# Fitting a nanobody to a helical face on a LuxR-type regulator

The target is a LuxR C-terminal-related transcriptional regulator from *Sutterella*, or perhaps one domain of it. Proteins of this family typically use a helix-turn-helix domain to bind DNA.

Target sequence: MALKKSPAYGVVTQVDAPQEPLSEREEQVARLVLSGLTNRDIAERLGLSKRTVEFFRANAMRKLGAHNAKELRHRFKLRYP

The binder is a nanobody, a single antibody domain that meets its target mainly through three loops, CDR1, CDR2 and CDR3. Residues are numbered sequentially along each chain, not by an antibody scheme.

Starting nanobody: DVQLVESGGGLVQPGGSLRLSCAASGRSFSRYDNGWFRQAPGKAREFVVAIDIDGIISDAVSLEGRFTISRDNAKNTVYLQINSLRPEDTAVYYCASWNINSFPGSGGYFVYQYWGQGTLVTVSS

Structure prediction before any mutation:
Amino acid sequence: MALKKSPAYGVVTQVDAPQEPLSEREEQVARLVLSGLTNRDIAERLGLSKRTVEFFRANAMRKLGAHNAKELRHRFKLRYP
Amino acid sequence: DVQLVESGGGLVQPGGSLRLSCAASGRSFSRYDNGWFRQAPGKAREFVVAIDIDGIISDAVSLEGRFTISRDNAKNTVYLQINSLRPEDTAVYYCASWNINSFPGSGGYFVYQYWGQGTLVTVSS
């Protein structure tokens, strides 16, 4: 029996109160965003395409319930000092 | 919606090679980024390799280039070639497809992502 995964849909806004942990790549990308690197800089440093960086960043923001960089910084530091 | 089915897993000897396939049904495969992830017993799922809609490949440096992604848009199929297999490569391998758009002005993102059921690769010790 094949398990089918539902689409995931992330939107700036909302009230998500997730406790799902970041993956290793999601945490890595989030730390670099908070250090001030652009997606292009992160992509170059990690050997990823810019679109792949955006994927990890989007999932990190969704898991933390962050809607902008200020919220990402606050929520990330609470869970990943 | 998109459905993904992996195949090609099995038992292999160390040093061997294996090719996994991911067949997609539903919407056009060329509009999505594609990637492979794996999950070893007792470990979190980890990134292996991706190819984005522009054809740019991202891979995990720690895998030393032993994993090669390719895509055949006419067949809606993505492949993972795994070379020089090691016991630590034993895992369930998942293919995934996603489409990301950024939302200007707020730093937000819009994402659809789809995952296959996985195919088991066992490398004998």
């Amino acid at each position: 029996m094949a398990l089918k995964k539902s689409p995931a849909y992330g939107v700036v806004t909302q009230v998500d109160a997730p406790q799902e942990p970041l993956s290793e790549r999601e945490e890595q990308v989030a730390r670099l965003v908070l250090s001030g690197l652009t997606n292009r800089d992160i992509a170059e440093r990690l050997g990823l395409s810019k679109r792949t960086v955006e994927f990890f960043r989007a999932n990190a923001m969704r898991k933390l319930g962050a809607h902008n960089a200020k919220e990402l910084r606050h929520r990330f530091k609470l869970r990943y000092p | 919606d998109v459905q993904l089915v992996e195949s090609g897993g099995g038992l292999v000897q160390p040093g061997g090679s294996l090719r996994l396939s991911c067949a997609a049904s539903g919407r056009s495969f060329s509009r999505y980024d594609n990637g492979w992830f794996r999950q070893a017993p007792g470990k979190a799922r980890e990134f292996v390799v991706a190819i984005d809609i522009d054809g740019i490949i991202s891979d995990a440096v720690s895998l030393e280039g032993r994993f090669t992604i390719s895509r055949d848009n006419a067949k809606n199929t993505v492949y993972l070639q795994i070379n020089s297999l090691r016991p630590e490569d034993t895992a369930v391998y998942y293919c995934a497809s996603w489409n990301i758009n950024s939302f200007p002005g707020s730093g937000g993102y819009f994402v659809y992502q789809y995952w296959g059921q996985g195919t088991l690769v066992t490398v004998s010790s």

Every structure and every ranking here is computed, not measured, so any of them may be mistaken.

The site is mostly helical. The target's R51, T52, E54, F55, F56, R57, A58 and M61 form its core, with L48 and S49 on a loop beside them. It mixes exposed aromatic rings with charge: R51 and R57 are positive, E54 negative.

In the starting model, the binder's D33 forms a salt bridge with the target's R51, and D52 reaches R51 and S49. S58 hydrogen-bonds to S49 and T52. Framework residues F37 and F47 cover the target's F55 and F56. From CDR3, W98, I100, Y109 and V111 lie along the helix, while F110, Y112, Q113 and Y114 reach P7, A8 and Y9 near the start of the target chain.

Each trial changes the template, meaning the best design so far.

## Trial 1: D33N and I56N

D33N is in CDR1 and I56N in CDR2. The pair ranks far lower, and the template stays as it is. In the template, D33 pairs its negative charge with the target's R51, and I56 rests against S49. With both changes the model no longer places the binder clearly, so the new contacts can't be read. Asparagine is close to aspartate in size but has no charge, so losing the attraction to R51 may be part of the problem.

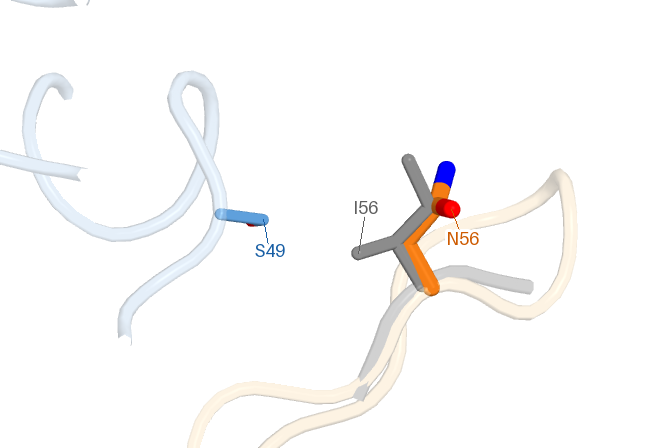
I56N beside the target's S49, with the old side chain gray, the new one orange, the target's residues blue, and the variant laid onto the earlier pose. These views use one predicted model apiece and draw its polar contacts as dashes; some don't hold up in repeat predictions, and the text doesn't count them.

## Trial 2: D59S, F103Y and Y112P

D59S is in CDR2; F103Y and Y112P are in CDR3. Predicted affinity falls sharply, so none of the three is kept. D59 only grazes the target's R25 and L48, F103 has no lasting contact, and Y112 lies against Y9. The variant's position on the target is uncertain, which hides what replaces these contacts. Proline restricts the backbone, so Y112P may disturb the loop, but the trial can't separate it from the other two.

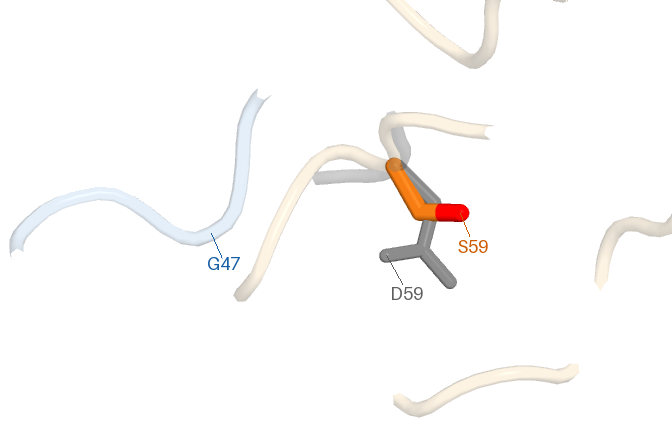
D59S near the target's G47, with the variant laid onto the earlier pose.

## Trial 3: W98M and I100D

Both changes are in CDR3. Together they are predicted to weaken binding severely, and the template is unchanged. W98 covers the target's F55, while I100 sits against F55 and E54. The model finds no dependable placement for the variant. I100D puts a negative charge where the template has a greasy side chain beside the negative E54, so repulsion is a plausible cause. W98M also gives up an aromatic ring, and its share is unknown.

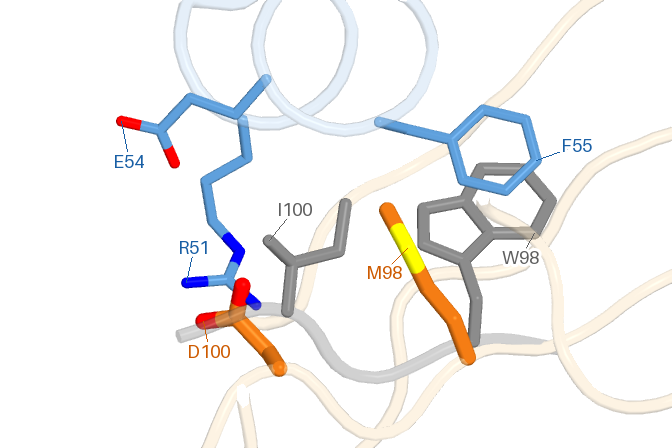
W98M and I100D near the target's R51, E54 and F55, with the variant laid onto the earlier pose.

## Trial 4: Y109W, F110Y and V111L

These are three neighbors in CDR3. The variant ranks about level with the template, which is kept. Y109 starts with a hydrogen bond to the target's N39 and packing against E54, R57, A58 and M61; W109 keeps only A58. Y110 trades F110's contact with Y9 for a light touch on K4, and L111 moves from A58 to F55. The binder shifts, and I100 loses F55. All three replacements are still large or greasy, which may help the shifted pose make up for what it loses.

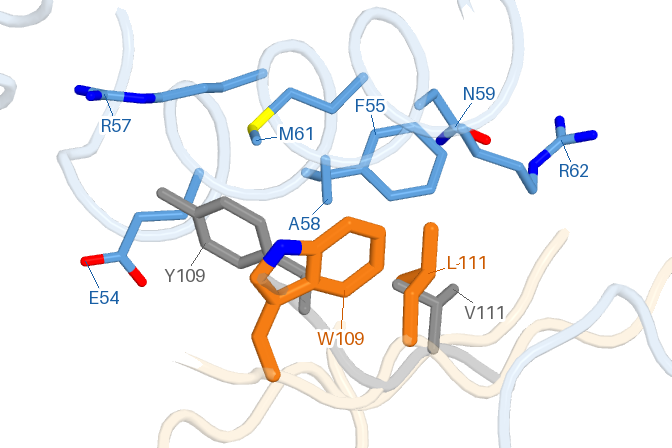
Y109W and V111L beside the target's E54, F55, R57, A58 and M61.

## Trial 5: D52P, D59S and S106L

The first two changes are in CDR2, the third in CDR3. The set ranks lower, and the template carries on unchanged. D52 hydrogen-bonds to the target's S49 and lies against R51; P52 keeps the R51 contact but loses the bond. S58 gains a hydrogen bond to S49. Residues 59 and 106 make only glancing contacts before and after. Proline can't supply aspartate's negative charge next to R51, which may explain some of the drop.

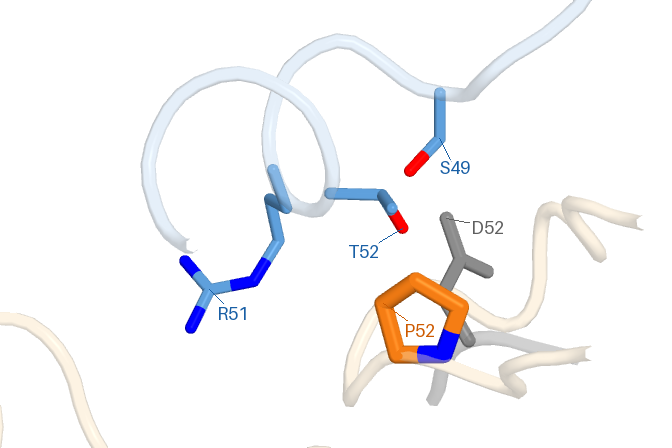
D52P beside the target's S49, R51 and T52.

## Trial 6: G108D and F110E

Both changes are in CDR3, and both add negative charge. The pair ranks far lower and is not adopted. G108 merely skims the target's H67, while F110 packs against Y9. The variant has no reliable modelled position, so its contacts are unknown. F110E swaps an aromatic ring for a charged chain that is a poorer match for Y9, a possible reason, though G108D could matter as much.

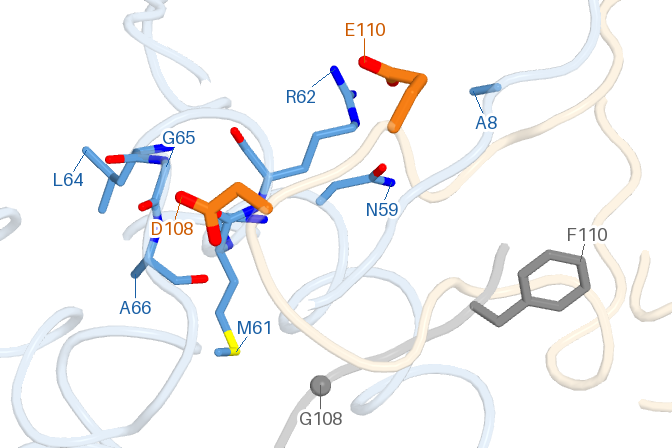
G108D and F110E near the target's A8, N59, M61 and G65, with the variant laid onto the earlier pose.

## Trial 7: F103D and Y112S

These are two more CDR3 changes. Predicted affinity hardly moves, and the template stays in place. Residue 103 has no steady contact with the target in either form. Y112 rests on the target's Y9, and S112, much smaller, loses that contact. The binder shifts a little, and I100 now also meets R51. That gain may offset the loss, which would make the contact with Y9 dispensable.

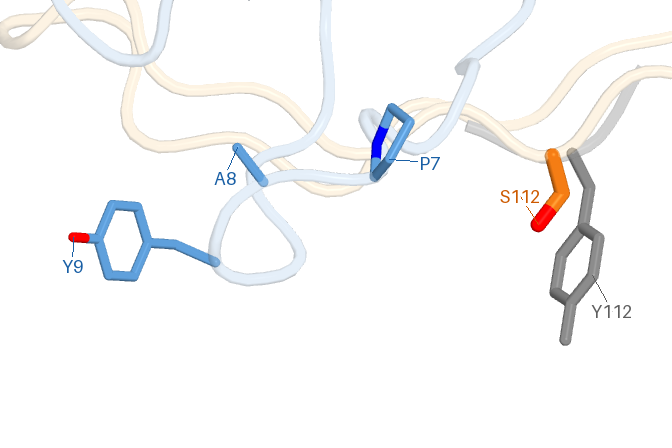
Y112S near the target's P7, A8 and Y9.

## Trial 8: D59P, Y109N and V111A

D59P is in CDR2, the other two in CDR3. The combination is predicted to weaken binding greatly, so the template is retained. Y109 has the broadest role of the three, bonding to the target's N39 and lying against E54, R57, A58 and M61. V111 adds contact with A58, and D59 only brushes R25 and L48. The model can't say with any assurance where the variant sits. Y109N and V111A both remove bulk from the helical face, which may leave it poorly covered.

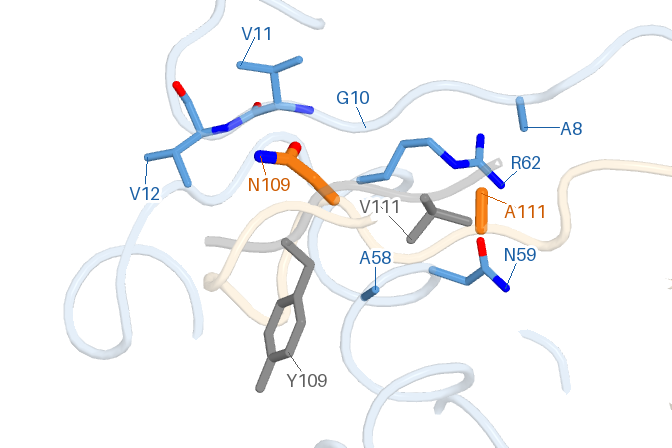
Y109N and V111A near the target's A58, N59 and R62, with the variant laid onto the earlier pose.

## Trial 9: A50F, D59Y and Y114H

The first two changes are in CDR2, the last in CDR3. The trio ranks far lower, leaving the template as it was. A50 just reaches the target's T52, whereas F50 presses on T52, F55 and F56. Y59 still only grazes R25 and L48, and H114 loses Y114's contact with P7. The binder also shifts. The extra aromatic contact makes the result surprising; perhaps a large ring at position 50 crowds a spot that suits a small side chain.

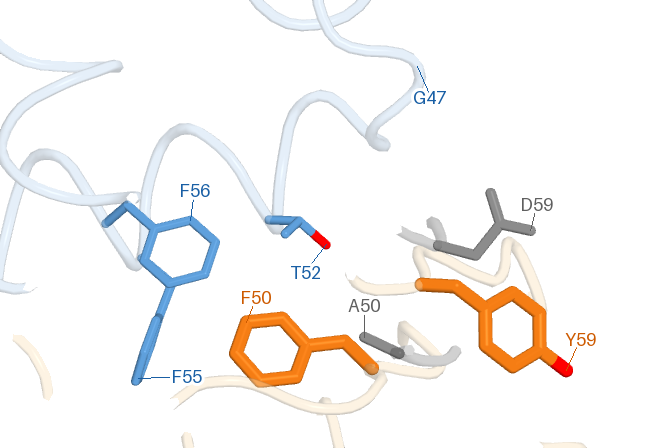
A50F and D59Y near the target's G47, T52, F55 and F56.

## Trial 10: D52L, S58R and I100T

Two CDR2 changes join one in CDR3. Predicted affinity drops steeply, and nothing carries over. In the template, D52 contacts the target's R51 and S49; S58 hydrogen-bonds to T52 and to the backbone of S49; I100 sits against E54 and F55. The variant's pose is too uncertain to show which contacts survive. D52L removes a negative charge beside R51, one likely cost among three simultaneous changes.

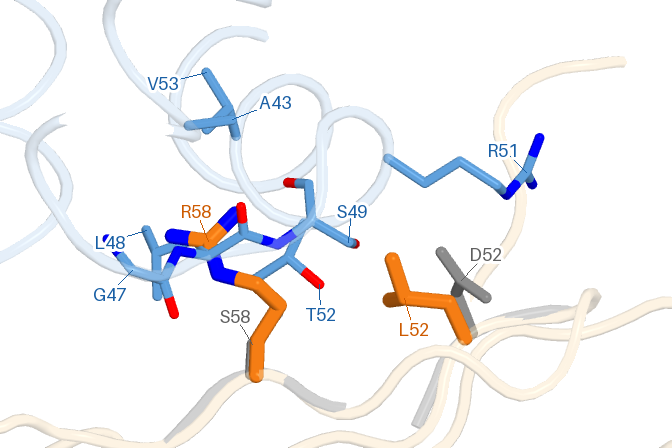
D52L and S58R near the target's L48, S49, R51 and T52, with the variant laid onto the earlier pose.

## Trial 11: I100V and S106T

Both changes are in CDR3. The pair ranks higher, and the design with V100 and T106 becomes the new template. I100 touches the target's E54 and F55; the slightly smaller V100 keeps only E54 in this model. S106 skims H67 and N68, while T106 forms a backbone-to-backbone hydrogen bond with A69. The binder shifts as well. That new bond may help, but it doesn't use threonine's side chain, and the two changes aren't tested apart.

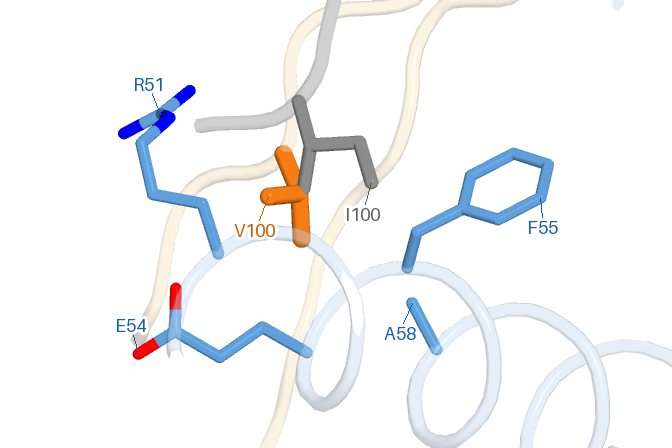
I100V beside the target's R51, E54, F55 and A58.

## Trial 12: Y32W, A50K and G108E

The changes fall in CDR1, CDR2 and CDR3 in turn. The set ranks far lower, so the template keeps V100 and T106 and adds nothing. Y32 has no steady contact with the target, A50 lightly meets T52, and G108 lies close to M61, H67 and N68. The new complex is not modelled clearly enough to compare. A50K and G108E each put a long, charged chain where a small residue sits, so crowding is a fair guess.

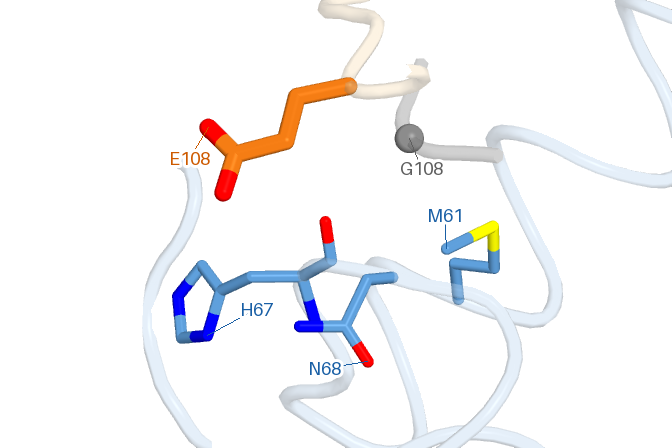
G108E near the target's M61, H67 and N68, with the variant laid onto the earlier pose.

## Trial 13: I56S, G108S and V111P

I56S is in CDR2; the others are in CDR3. This combination is predicted to weaken binding heavily, and the template is untouched. I56 rests on the target's S49, V111 contacts F55 and A58, and G108 makes light contact with M61, H67 and N68. No trustworthy placement emerges for the variant. V111P stiffens the backbone in a loop lying along the helix, which may be harmful, though I56S also gives up a greasy side chain.

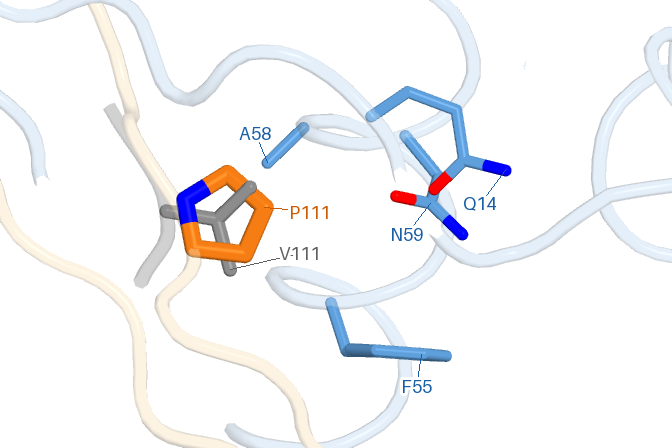
V111P near the target's Q14, F55, A58 and N59.

## Trial 14: S28G, N99F and G108A

S28G is in CDR1, and N99F and G108A are in CDR3. The variant ranks higher, so G28, F99 and A108 join V100 and T106 in the template. Residue 28 has no steady contact with the target before or after. N99 brushes R51, but F99 does not. A108 keeps the same slight contacts as G108, with M61, H67 and N68. Elsewhere, V100 gains A58 and Y109 gains M61. Fuller greasy contact with the helix may account for the improvement, but which change produces it is unclear.

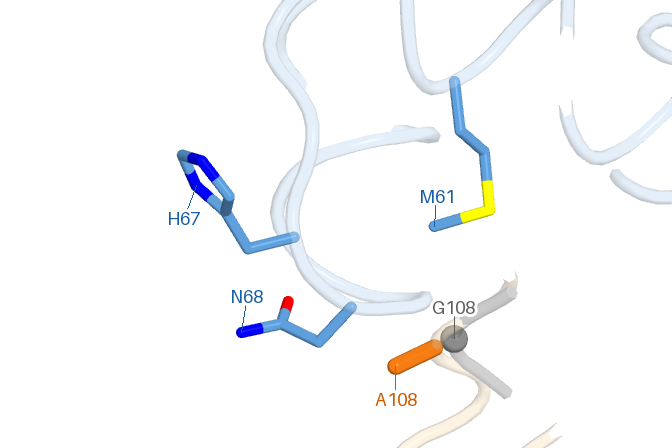
G108A near the target's M61, H67 and N68.

## Trial 15: Y109E and V111I

These changes sit close together in CDR3. They rank far lower as a pair, and the template remains the same. E109 keeps the hydrogen bond to the target's N39 and gains a salt bridge with R57, plus a hydrogen bond to the backbone of A58. It loses Y109's contact with E54 and M61. I111 still meets F55 and A58, while T106 loses its backbone bond to A69. The new polar contacts don't account for so large a fall; a negative charge close to E54 may be part of it.

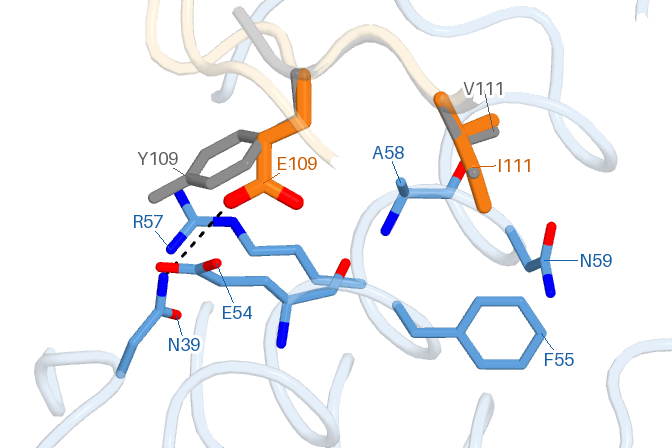
Y109E and V111I near the target's N39, E54, R57 and A58, with the old binder laid onto the new pose.

## Trial 16: D52S and D54L

Both changes are in CDR2. Predicted affinity falls a long way, and the template holds. D52 hydrogen-bonds to the target's S49 and lies against R51; S52 only brushes R51. D54 starts with a slight touch on R51, which L54 lacks. T106 also loses its backbone bond to A69. Two negative charges disappear from the neighborhood of the positive R51, so weaker electrostatic attraction is a reasonable explanation.

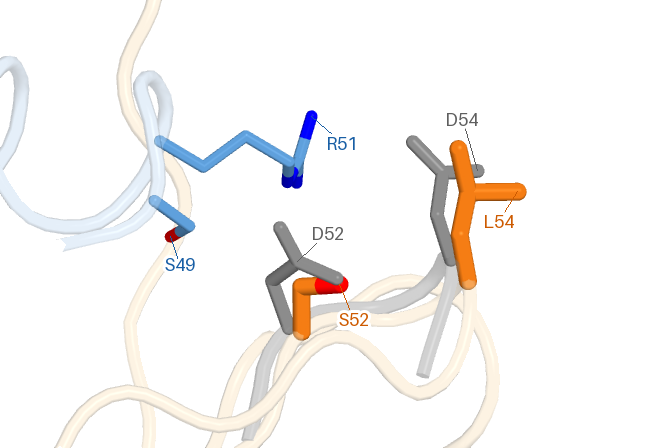
D52S and D54L beside the target's S49 and R51.

## Trial 17: I56L and D59G

Again both changes are in CDR2. The pair ranks lower, and neither is carried forward. L56 still rests on the target's S49, as I56 does, and residue 59 keeps its faint contacts with R25, G47 and L48. The only listed loss is elsewhere, where V100 gives up A58. These contacts explain little. D59G does remove a negative charge near the positive R25, which might contribute.

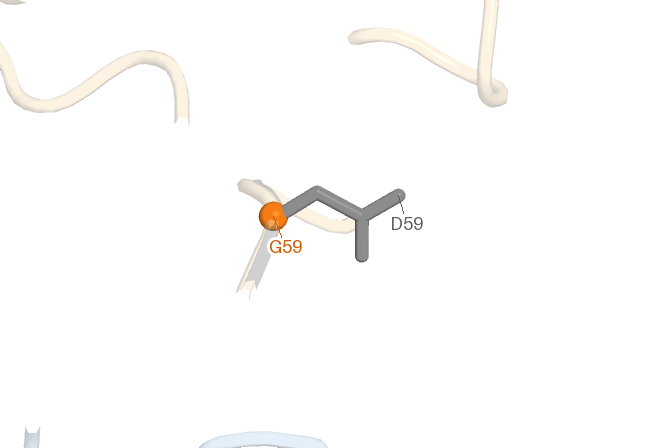
D59G with the old binder laid onto the new pose, where no target residue is close enough to be drawn.

## Trial 18: D59Q, V100P and Y109D

One CDR2 change joins two in CDR3. The set ranks far lower, and the template is kept. V100 contacts the target's E54, F55 and A58. Y109 hydrogen-bonds to N39 and packs against E54, R57, A58 and M61, while D59 makes only faint contacts. The model leaves the variant's position unresolved. Y109D replaces a large aromatic side chain with a short, negative one near E54, a likely handicap, but V100P may be just as costly.

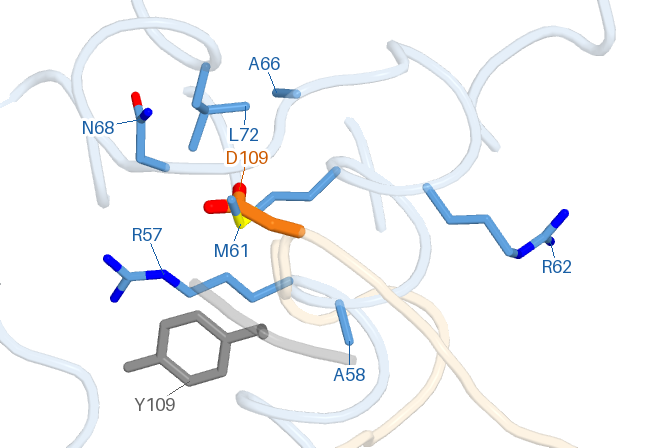
Y109D near the target's R57, A58, M61 and R62, with the variant laid onto the earlier pose.

## Trial 19: A108V, Y109E and F110Y

These are three consecutive CDR3 residues. The variant ranks lower, so the template stands. E109 only brushes the target's R57, losing Y109's hydrogen bond to N39 and its broad packing. V108 keeps a slight contact with H67 but not with M61 or N68, and Y110 swaps a light touch on A58 for one on A8. The binder shifts, and T106 loses its backbone bond to A69. Glutamate lacks tyrosine's aromatic ring, which may leave the helix less well covered.

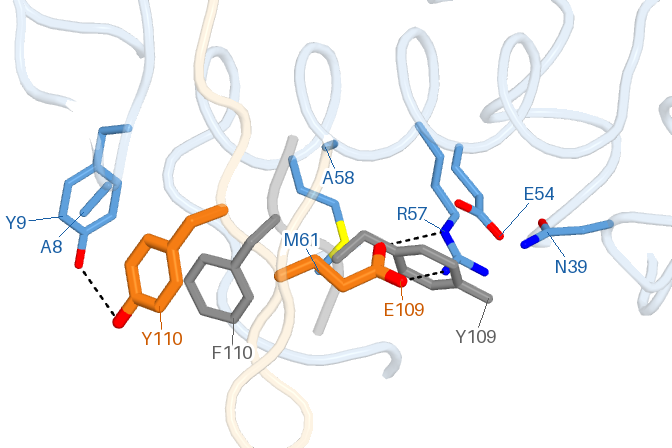
Y109E and F110Y near the target's A8, N39, E54, R57 and M61.

## The best design

The overall best is the template from trial 14. It differs from the start by S28G, N99F, I100V, S106T and G108A, and it ranks far higher than the start. Its modelled interface is confident, though whether it binds in reality is unknown.

Final sequence: DVQLVESGGGLVQPGGSLRLSCAASGRGFSRYDNGWFRQAPGKAREFVVAIDIDGIISDAVSLEGRFTISRDNAKNTVYLQINSLRPEDTAVYYCASWFVNSFPGTGAYFVYQYWGQGTLVTVSS

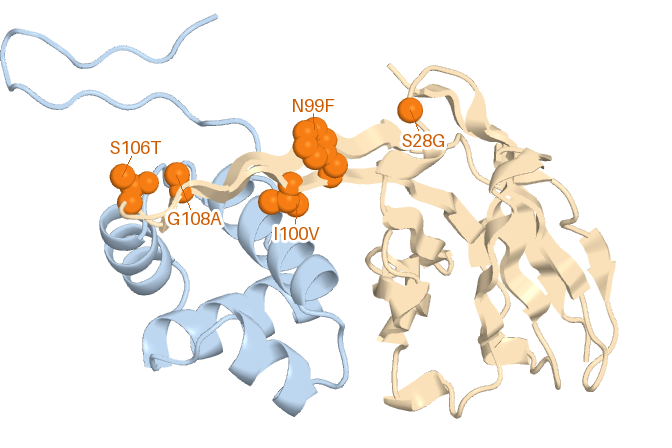
The whole final complex, with the target pale blue, the binder pale orange, and the side chains that differ from the start shown as orange spheres.

## What this target wants from a binder

The predictions favor negative charge facing the target's R51. D33 and D52 provide it, and every set that replaces either one ranks lower. Beside them, S58 offers a small polar side chain to S49 and T52. Position 56 seems to want a greasy residue: the sets with asparagine or serine there rank far lower, and the one with leucine less so.

The target's F55, F56 and A58 call for greasy and aromatic cover, supplied by F37, F47, W98, V100 and V111. At position 109, tyrosine looks best suited, since it combines a ring with a hydrogen bond to N39. Tryptophan appears only in a set that ranks level, while every set with asparagine, aspartate or glutamate there ranks lower.

Small residues look safest at positions 50 and 108, and the backbone bond between T106 and A69 seems worth keeping. The contacts with P7 and Y9 near the start of the target chain look less essential, as the final interface does without them.

The predictions advise against acidic residues where CDR3 meets the helix, especially near E54, and against proline in the loops, since every set containing a new proline ranks lower. Because changes always came in groups, these are patterns to test one residue at a time, not settled rules.